Student: The target is UPF0102 protein DCR49_06690, from Delongbacteria bacterium.

Target sequence: MVTSKTDNKKTGNMGEDIAAQFLEDKGFRIIQRNFRYSTFGEIDIIAKQNEYLVFIEVKTYKTEEFGEPFLLVNRKKQEKIRKLAQIFMLQKKITDIDCRFDVIGIKIGKGDLGNLINHIDNAF

Starting minibinder: GLTAEERYEFAYMDAIIAFMRTALDLKRDIRRGRATPEVLEEYRQKFENVLREFLEDVKEIVENPDEQ

Structure prediction before any mutation:
Amino acid sequence: MVTSKTDNKKTGNMGEDIAAQFLEDKGFRIIQRNFRYSTFGEIDIIAKQNEYLVFIEVKTYKTEEFGEPFLLVNRKKQEKIRKLAQIFMLQKKITDIDCRFDVIGIKIGKGDLGNLINHIDNAF
Amino acid sequence: GLTAEERYEFAYMDAIIAFMRTALDLKRDIRRGRATPEVLEEYRQKFENVLREFLEDVKEIVENPDEQ
């Protein structure tokens, strides 16, 4: 049994799709996915909920070590996401909306088992 | 902390953000007929400040490559 980079990418893509559907089911409106600017990085999901523009980091897990500490986004990544959000808002000329940064953890189910989803509002 | 390369990347992102914001504000003033000589001088100073801040950040990175 050997996990490859291709398998990890498929898992990550599945996790993001699951998160997007989860958000839509909760009434979020997906604005954009995989927003990138230059070589600075990317924001996984940008969505609107009520009066908030929400920037979402998706973390996909396969391990039993799933928990709140593993859902934390390190400070470097937080700062990159904040700057990317500013760039997105400038490009879209968005000036009068409150922003929020969320994290969604996805543990992909096996066989008939459902997925486990943990959504942390205002994660940072 | 951050490596010198990471600090440079963040300084670069900050400069891009400040430039974009300033340029969009200027475009809005032009479109609304508010770009008087006095307003254009204010924007000149704003753009100079963006560049100055970036170069000061770069100088600090070069002088202190191991800052935490």

Tutor: All the structures and effects on binding discussed here come from computational prediction, not laboratory measurement.

Student: What does replacing L24M in the binder's first helix do?

Tutor: Predicted binding is essentially unchanged. Leucine rests against target L90, and methionine keeps that contact while also reaching target K93. The extra reach brings no evident benefit, so the starting design remains the reference, the best so far.

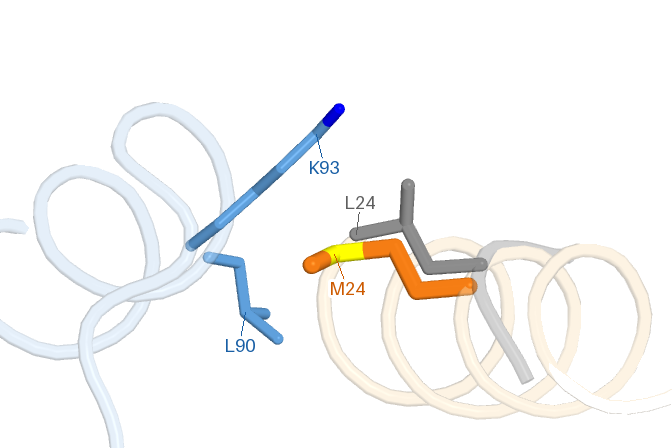
L24M beside target L90 and K93, with the old side chain gray, the new one orange and target residues blue. Here and below, any dashes link polar atoms that lie close in one sampled model; the text goes by what most predictions agree on, which may be fewer bonds.

Student: What about L2Y with D66N, both in loops?

Tutor: Predicted binding is improved, and this mutant becomes the reference. Tyrosine keeps leucine's contact with target K76 and adds a hydrogen bond to target E79. Binder position 66 has no lasting contact either way, so tyrosine is the likelier contributor, though the replacements are not separated.

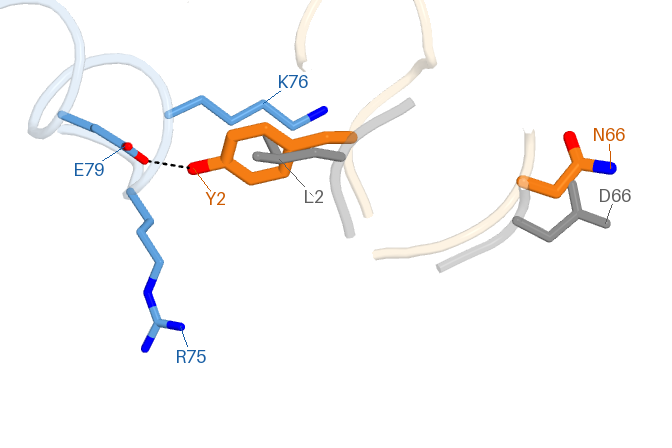
The L2Y, D66N mutant, with target R75, K76 and E79.

Student: And E6D with Y12Q, in the first helix?

Tutor: Predicted affinity is higher, and both are carried into the new reference. The shorter aspartate preserves the salt bridge to target K76, and glutamine lies against target F40 as tyrosine did. Binder F10 gains contact with K76 and binder I16 with F40, while binder G1 loses a backbone hydrogen bond to K76. The helix may sit more snugly, but neither replacement can be credited alone.

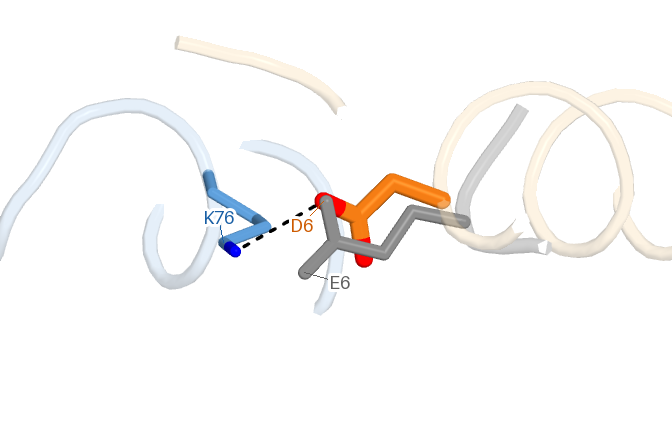
E6D beside target K76.

Student: How does I16V fare?

Tutor: It leaves predicted binding about the same. Valine, one carbon smaller, still meets the target's aromatic Y37 and F40, so either branched hydrophobic residue seems adequate. The reference keeps isoleucine.

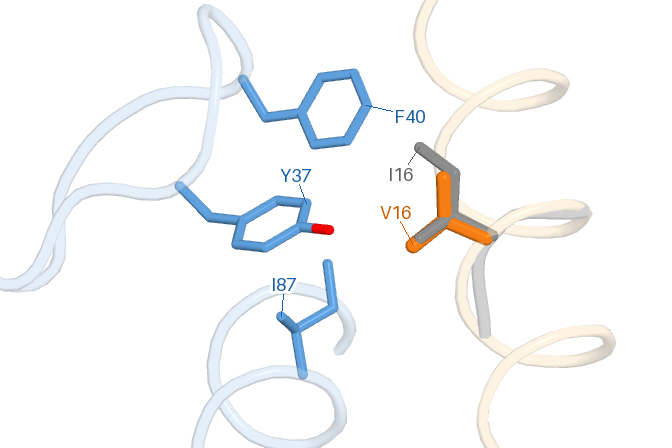
I16V with target Y37, F40 and I87.

Student: What about Y43H and E48Q, in the second helix?

Tutor: Predicted affinity hardly moves. Neither position holds a steady contact with the target before or after, which probably explains it. Neither replacement is kept.

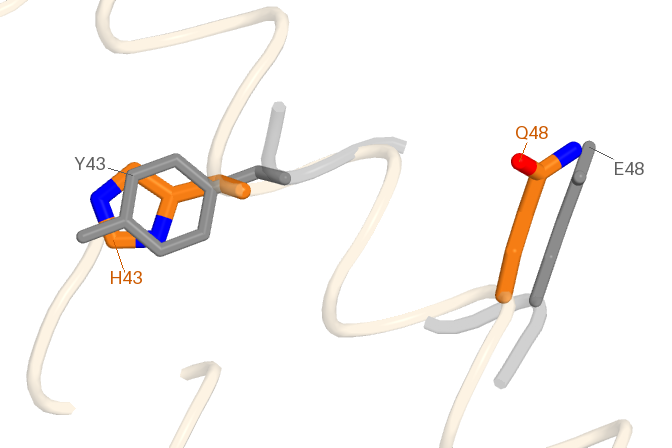
Y43H and E48Q, with no target residue near enough to draw.

Student: Suppose D6N is combined with L24M.

Tutor: Predicted binding is weaker. Neutral asparagine loses aspartate's salt bridge and only grazes target K76, while methionine again reaches target L90 and K93. Since L24M made little difference earlier, the lost negative charge is the probable cause.

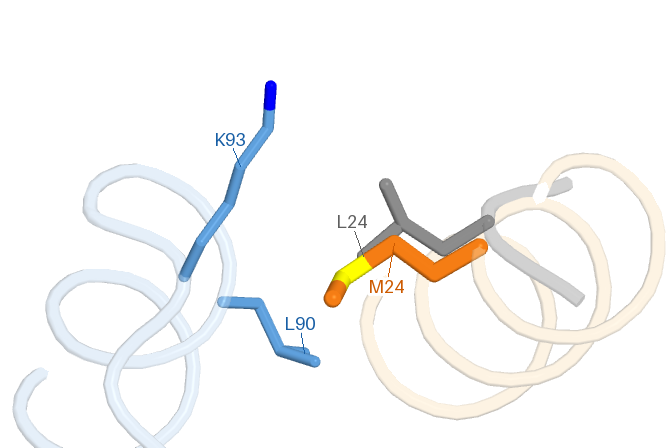
L24M with target L90 and K93.

Student: What happens with D6I and I17K?

Tutor: Predicted binding is greatly reduced, and the binder cannot be placed reliably on the target. In the reference, D6 pairs with target K76, and I17 nestles among target K83, Q86 and I87. Removing the acid and putting a positive charge near K83 could each be costly, but there are no trustworthy new contacts to tell them apart.

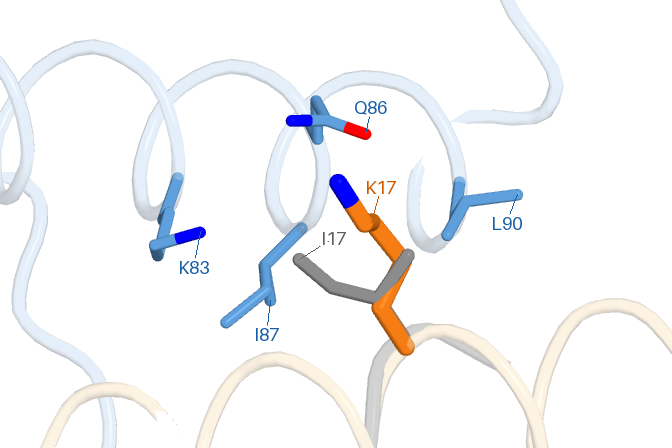
I17K laid onto the earlier pose, with target K83, Q86, I87 and L90.

Student: And R21Y together with L24I?

Tutor: This pair is predicted to impair binding. Tyrosine retains arginine's contact with target L90 but loses its hydrogen bond to target Q86, and isoleucine only brushes L90. Contacts shift farther along the helix too, with binder Q12 and I16 leaving target F40. The lost hydrogen bond may matter, though this mutant alone cannot show that.

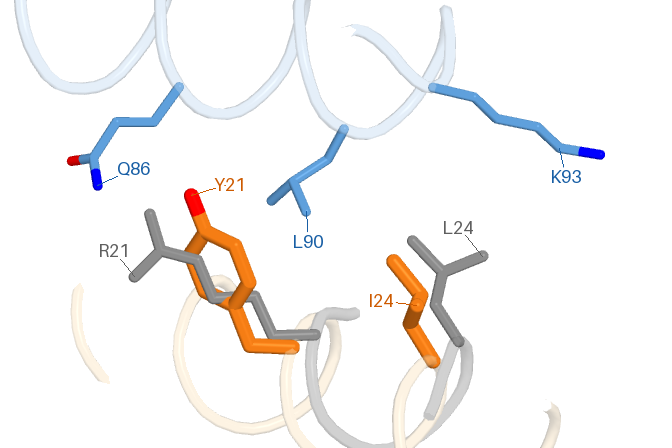
R21Y and L24I with target Q86, L90 and K93.

Student: What do F10H and I17V do?

Tutor: Predicted affinity is far lower, with no dependable binding arrangement. Binder F10 normally lies among target K76, E79, K80 and K83, whose side chains offer nonpolar stems beneath their charged tips. Histidine is smaller and more polar, and valine shortens the side chain facing target I87. Together they plausibly remove too much hydrophobic contact.

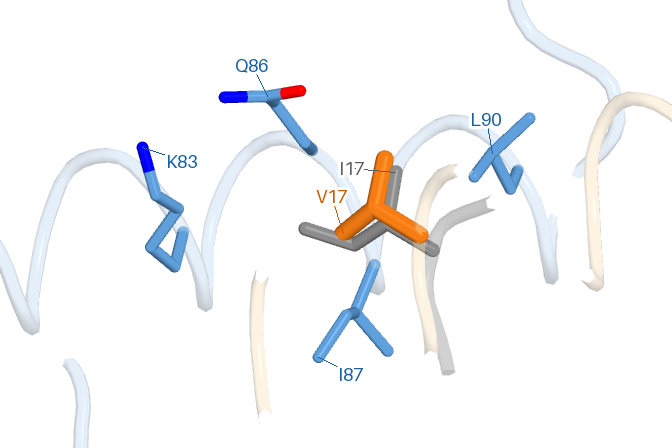
I17V with target K83, Q86, I87 and L90.

Student: How about F10I with R21Q?

Tutor: Predicted binding is reduced. Isoleucine touches only target E79, giving up the ring's contacts with K76, K80 and K83. Glutamine loses the hydrogen bond to target Q86 and scarcely reaches L90. Both sites lose contact, so either could be responsible.

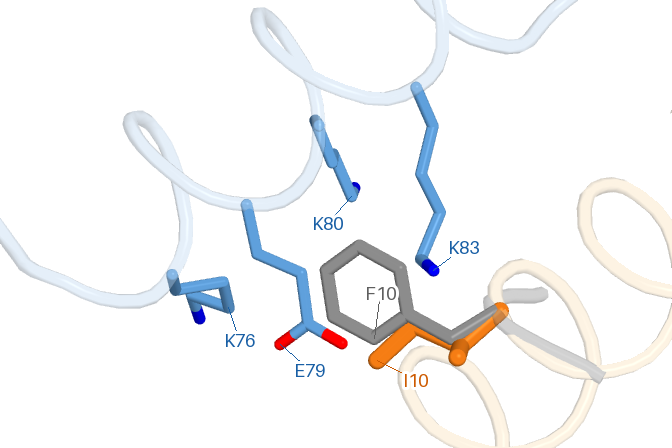
F10I with target K76, E79, K80 and K83.

Student: What does D14E do on its own?

Tutor: It lowers predicted affinity. Glutamate keeps aspartate's salt bridge to target K83 and even adds packing against it, so the contacts do not explain the loss. Perhaps the longer, more flexible acid fits less comfortably.

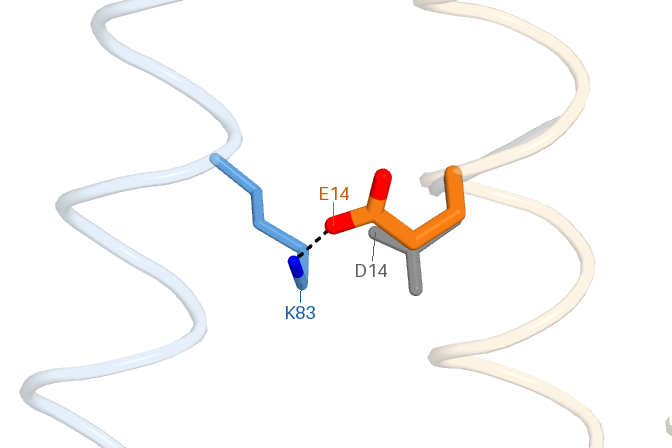
D14E beside target K83.

Student: And E9K with I17M?

Tutor: Predicted binding is much weaker, and the binder's placement becomes uncertain. Binder E9 had leaned on target F40 and formed a salt bridge with target K80, which lysine would be expected to repel. Methionine may also fit the I17 site differently from branched isoleucine. Their shares of the loss are unknown.

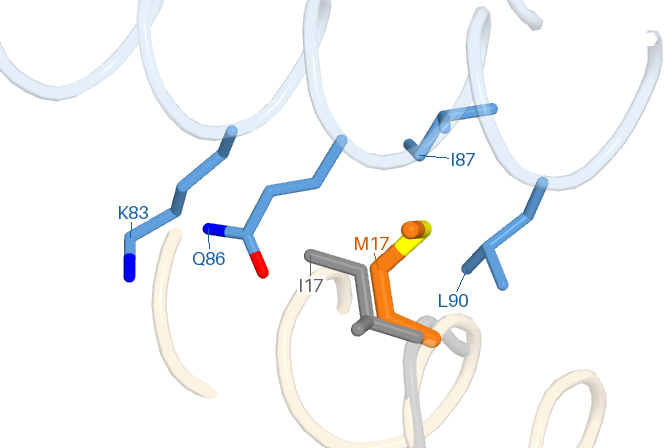
I17M laid onto the earlier pose, with target K83, Q86, I87 and L90.

Student: What comes of Y2M and M20T?

Tutor: Predicted affinity is lower. Methionine at position 2 stays against target K76 but loses tyrosine's contact and hydrogen bond with E79. The small, polar threonine keeps target L90 but no longer reaches I87. Binder I17 picks up L90, apparently not enough to offset the thinner coverage.

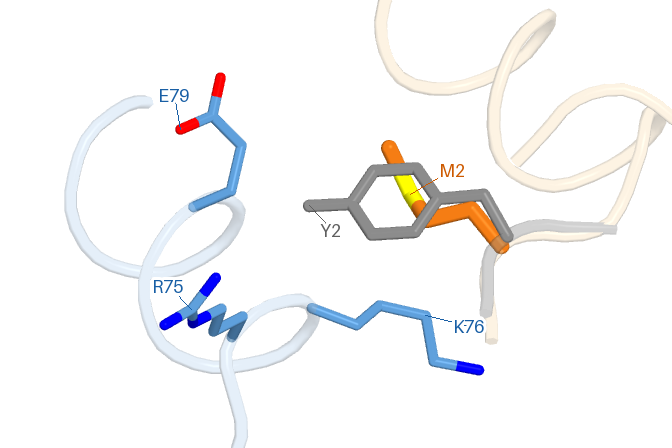
Y2M with target R75, K76 and E79.

Student: What about Y2L with F10E?

Tutor: These are predicted to impair binding severely. Leucine keeps target K76 but lets go of E79. Glutamate loses nearly all the ring's contacts, just skimming target K83. Leucine was present in the starting design, so I suspect F10E matters more: despite the surrounding lysines, this site seems to favor a broad nonpolar surface over an acid.

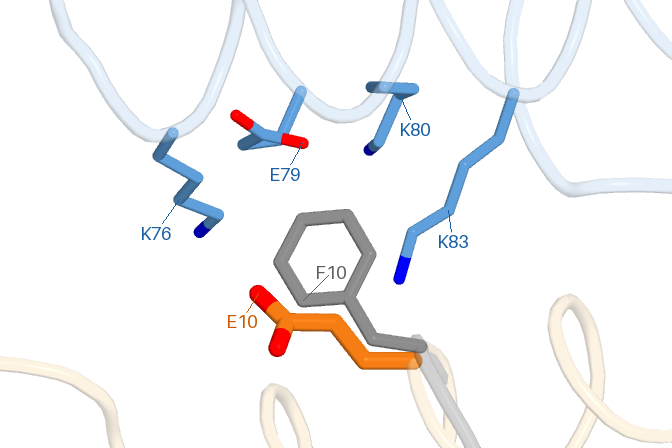
F10E with target K76, E79, K80 and K83.

Student: And R21N alone?

Tutor: Predicted binding is weaker. Asparagine still touches target L90, but the hydrogen bond to Q86 is gone. Elsewhere contacts rearrange, and binder E9 loses its salt bridge to target K80. Tyrosine and glutamine also lost the Q86 bond, suggesting that arginine's long reach helps hold the helix in place.

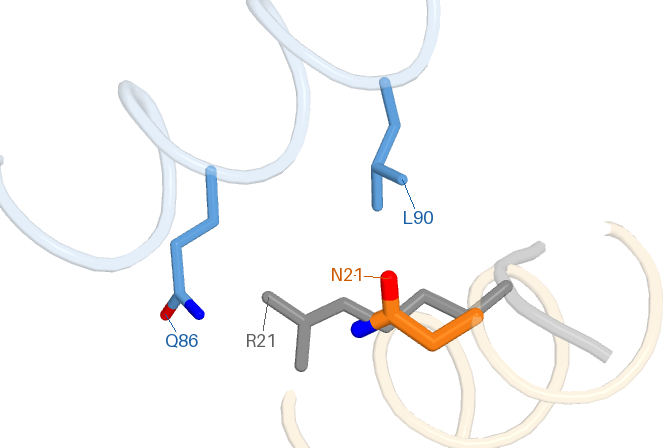
R21N with target Q86 and L90.

Student: What is the effect of Y2F?

Tutor: Predicted binding is about unchanged. Without the hydroxyl there is no hydrogen bond to target E79, yet the ring still lies against K76 and E79 and also meets R75. Since leucine and methionine miss E79, the aromatic ring probably matters more than the bond. The reference keeps tyrosine.

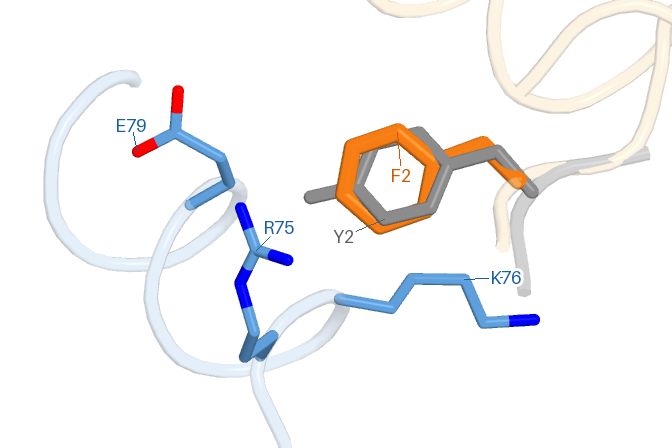
Y2F with target R75, K76 and E79.

Student: And L24I by itself?

Tutor: There is no appreciable change in predicted affinity, and leucine stays. Isoleucine sits against target L90 much as leucine does. That points to R21Y as the main liability in their earlier pairing.

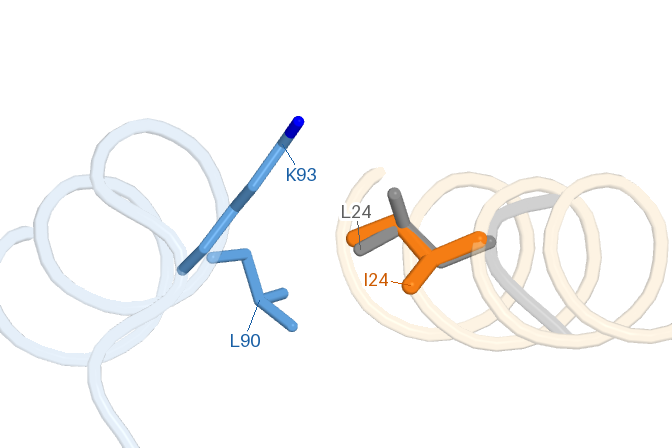
L24I with target L90 and K93.

Student: What does K27E do, in the first helix?

Tutor: Predicted binding is stronger, making this the new reference. Lysine had placed a positive charge close to target K93, whereas glutamate forms a salt bridge with it. Binder L24 now touches K93 as well. Turning repulsion into attraction is the likely explanation.

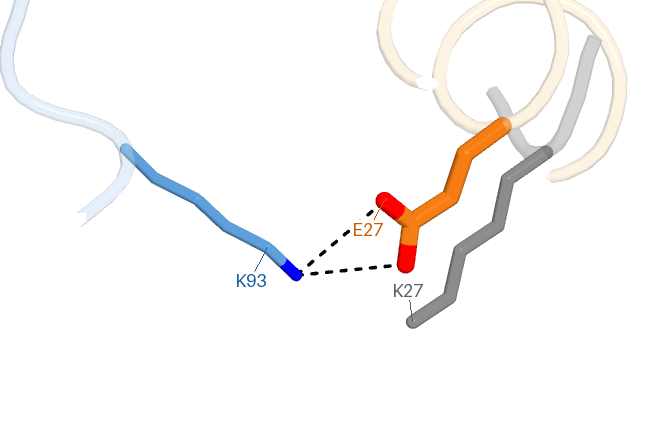
K27E beside target K93.

Student: Which design is best overall?

Tutor: That one, carrying L2Y, E6D, Y12Q, K27E and D66N. Its predicted binding is far stronger than that of the starting design, and its interface is modelled with confidence.

Final sequence: GYTAEDRYEFAQMDAIIAFMRTALDLERDIRRGRATPEVLEEYRQKFENVLREFLEDVKEIVENPNEQ

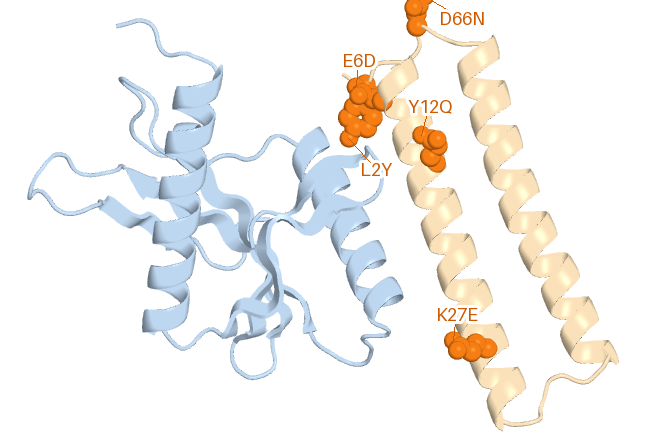
The final complex, with the target pale blue, the binder pale orange and side chains that differ from the start as orange spheres.

Student: So what does this target want from a binder?

Tutor: The predictions favor a helix with hydrophobic contacts flanked by acids that meet the target's lysines. Binder D6 pairs with target K76, E9 with K80, D14 with K83 and E27 with K93. Length counts as well as charge, since aspartate is preferred to glutamate at position 14.

For packing, they favor an aromatic ring at binder position 2 against target K76 and E79, and phenylalanine at 10 among the lysine stems. Binder I17 and M20 cover the patch around target I87 and L90, although F10, I17 and M20 were only ever changed alongside another residue. Binder M13 contacts target F40, K83 and L84 but was never varied. Arginine is favored at 21, where it reaches target Q86. Binder positions 16 and 24 tolerate the similar hydrophobic residues tried.

The predictions argue against removing the acids, shrinking the central hydrophobic side chains or making them polar, and placing positive charge beside target lysines. Binder R31 still sits near target K93, and whether changing it would help remains untested.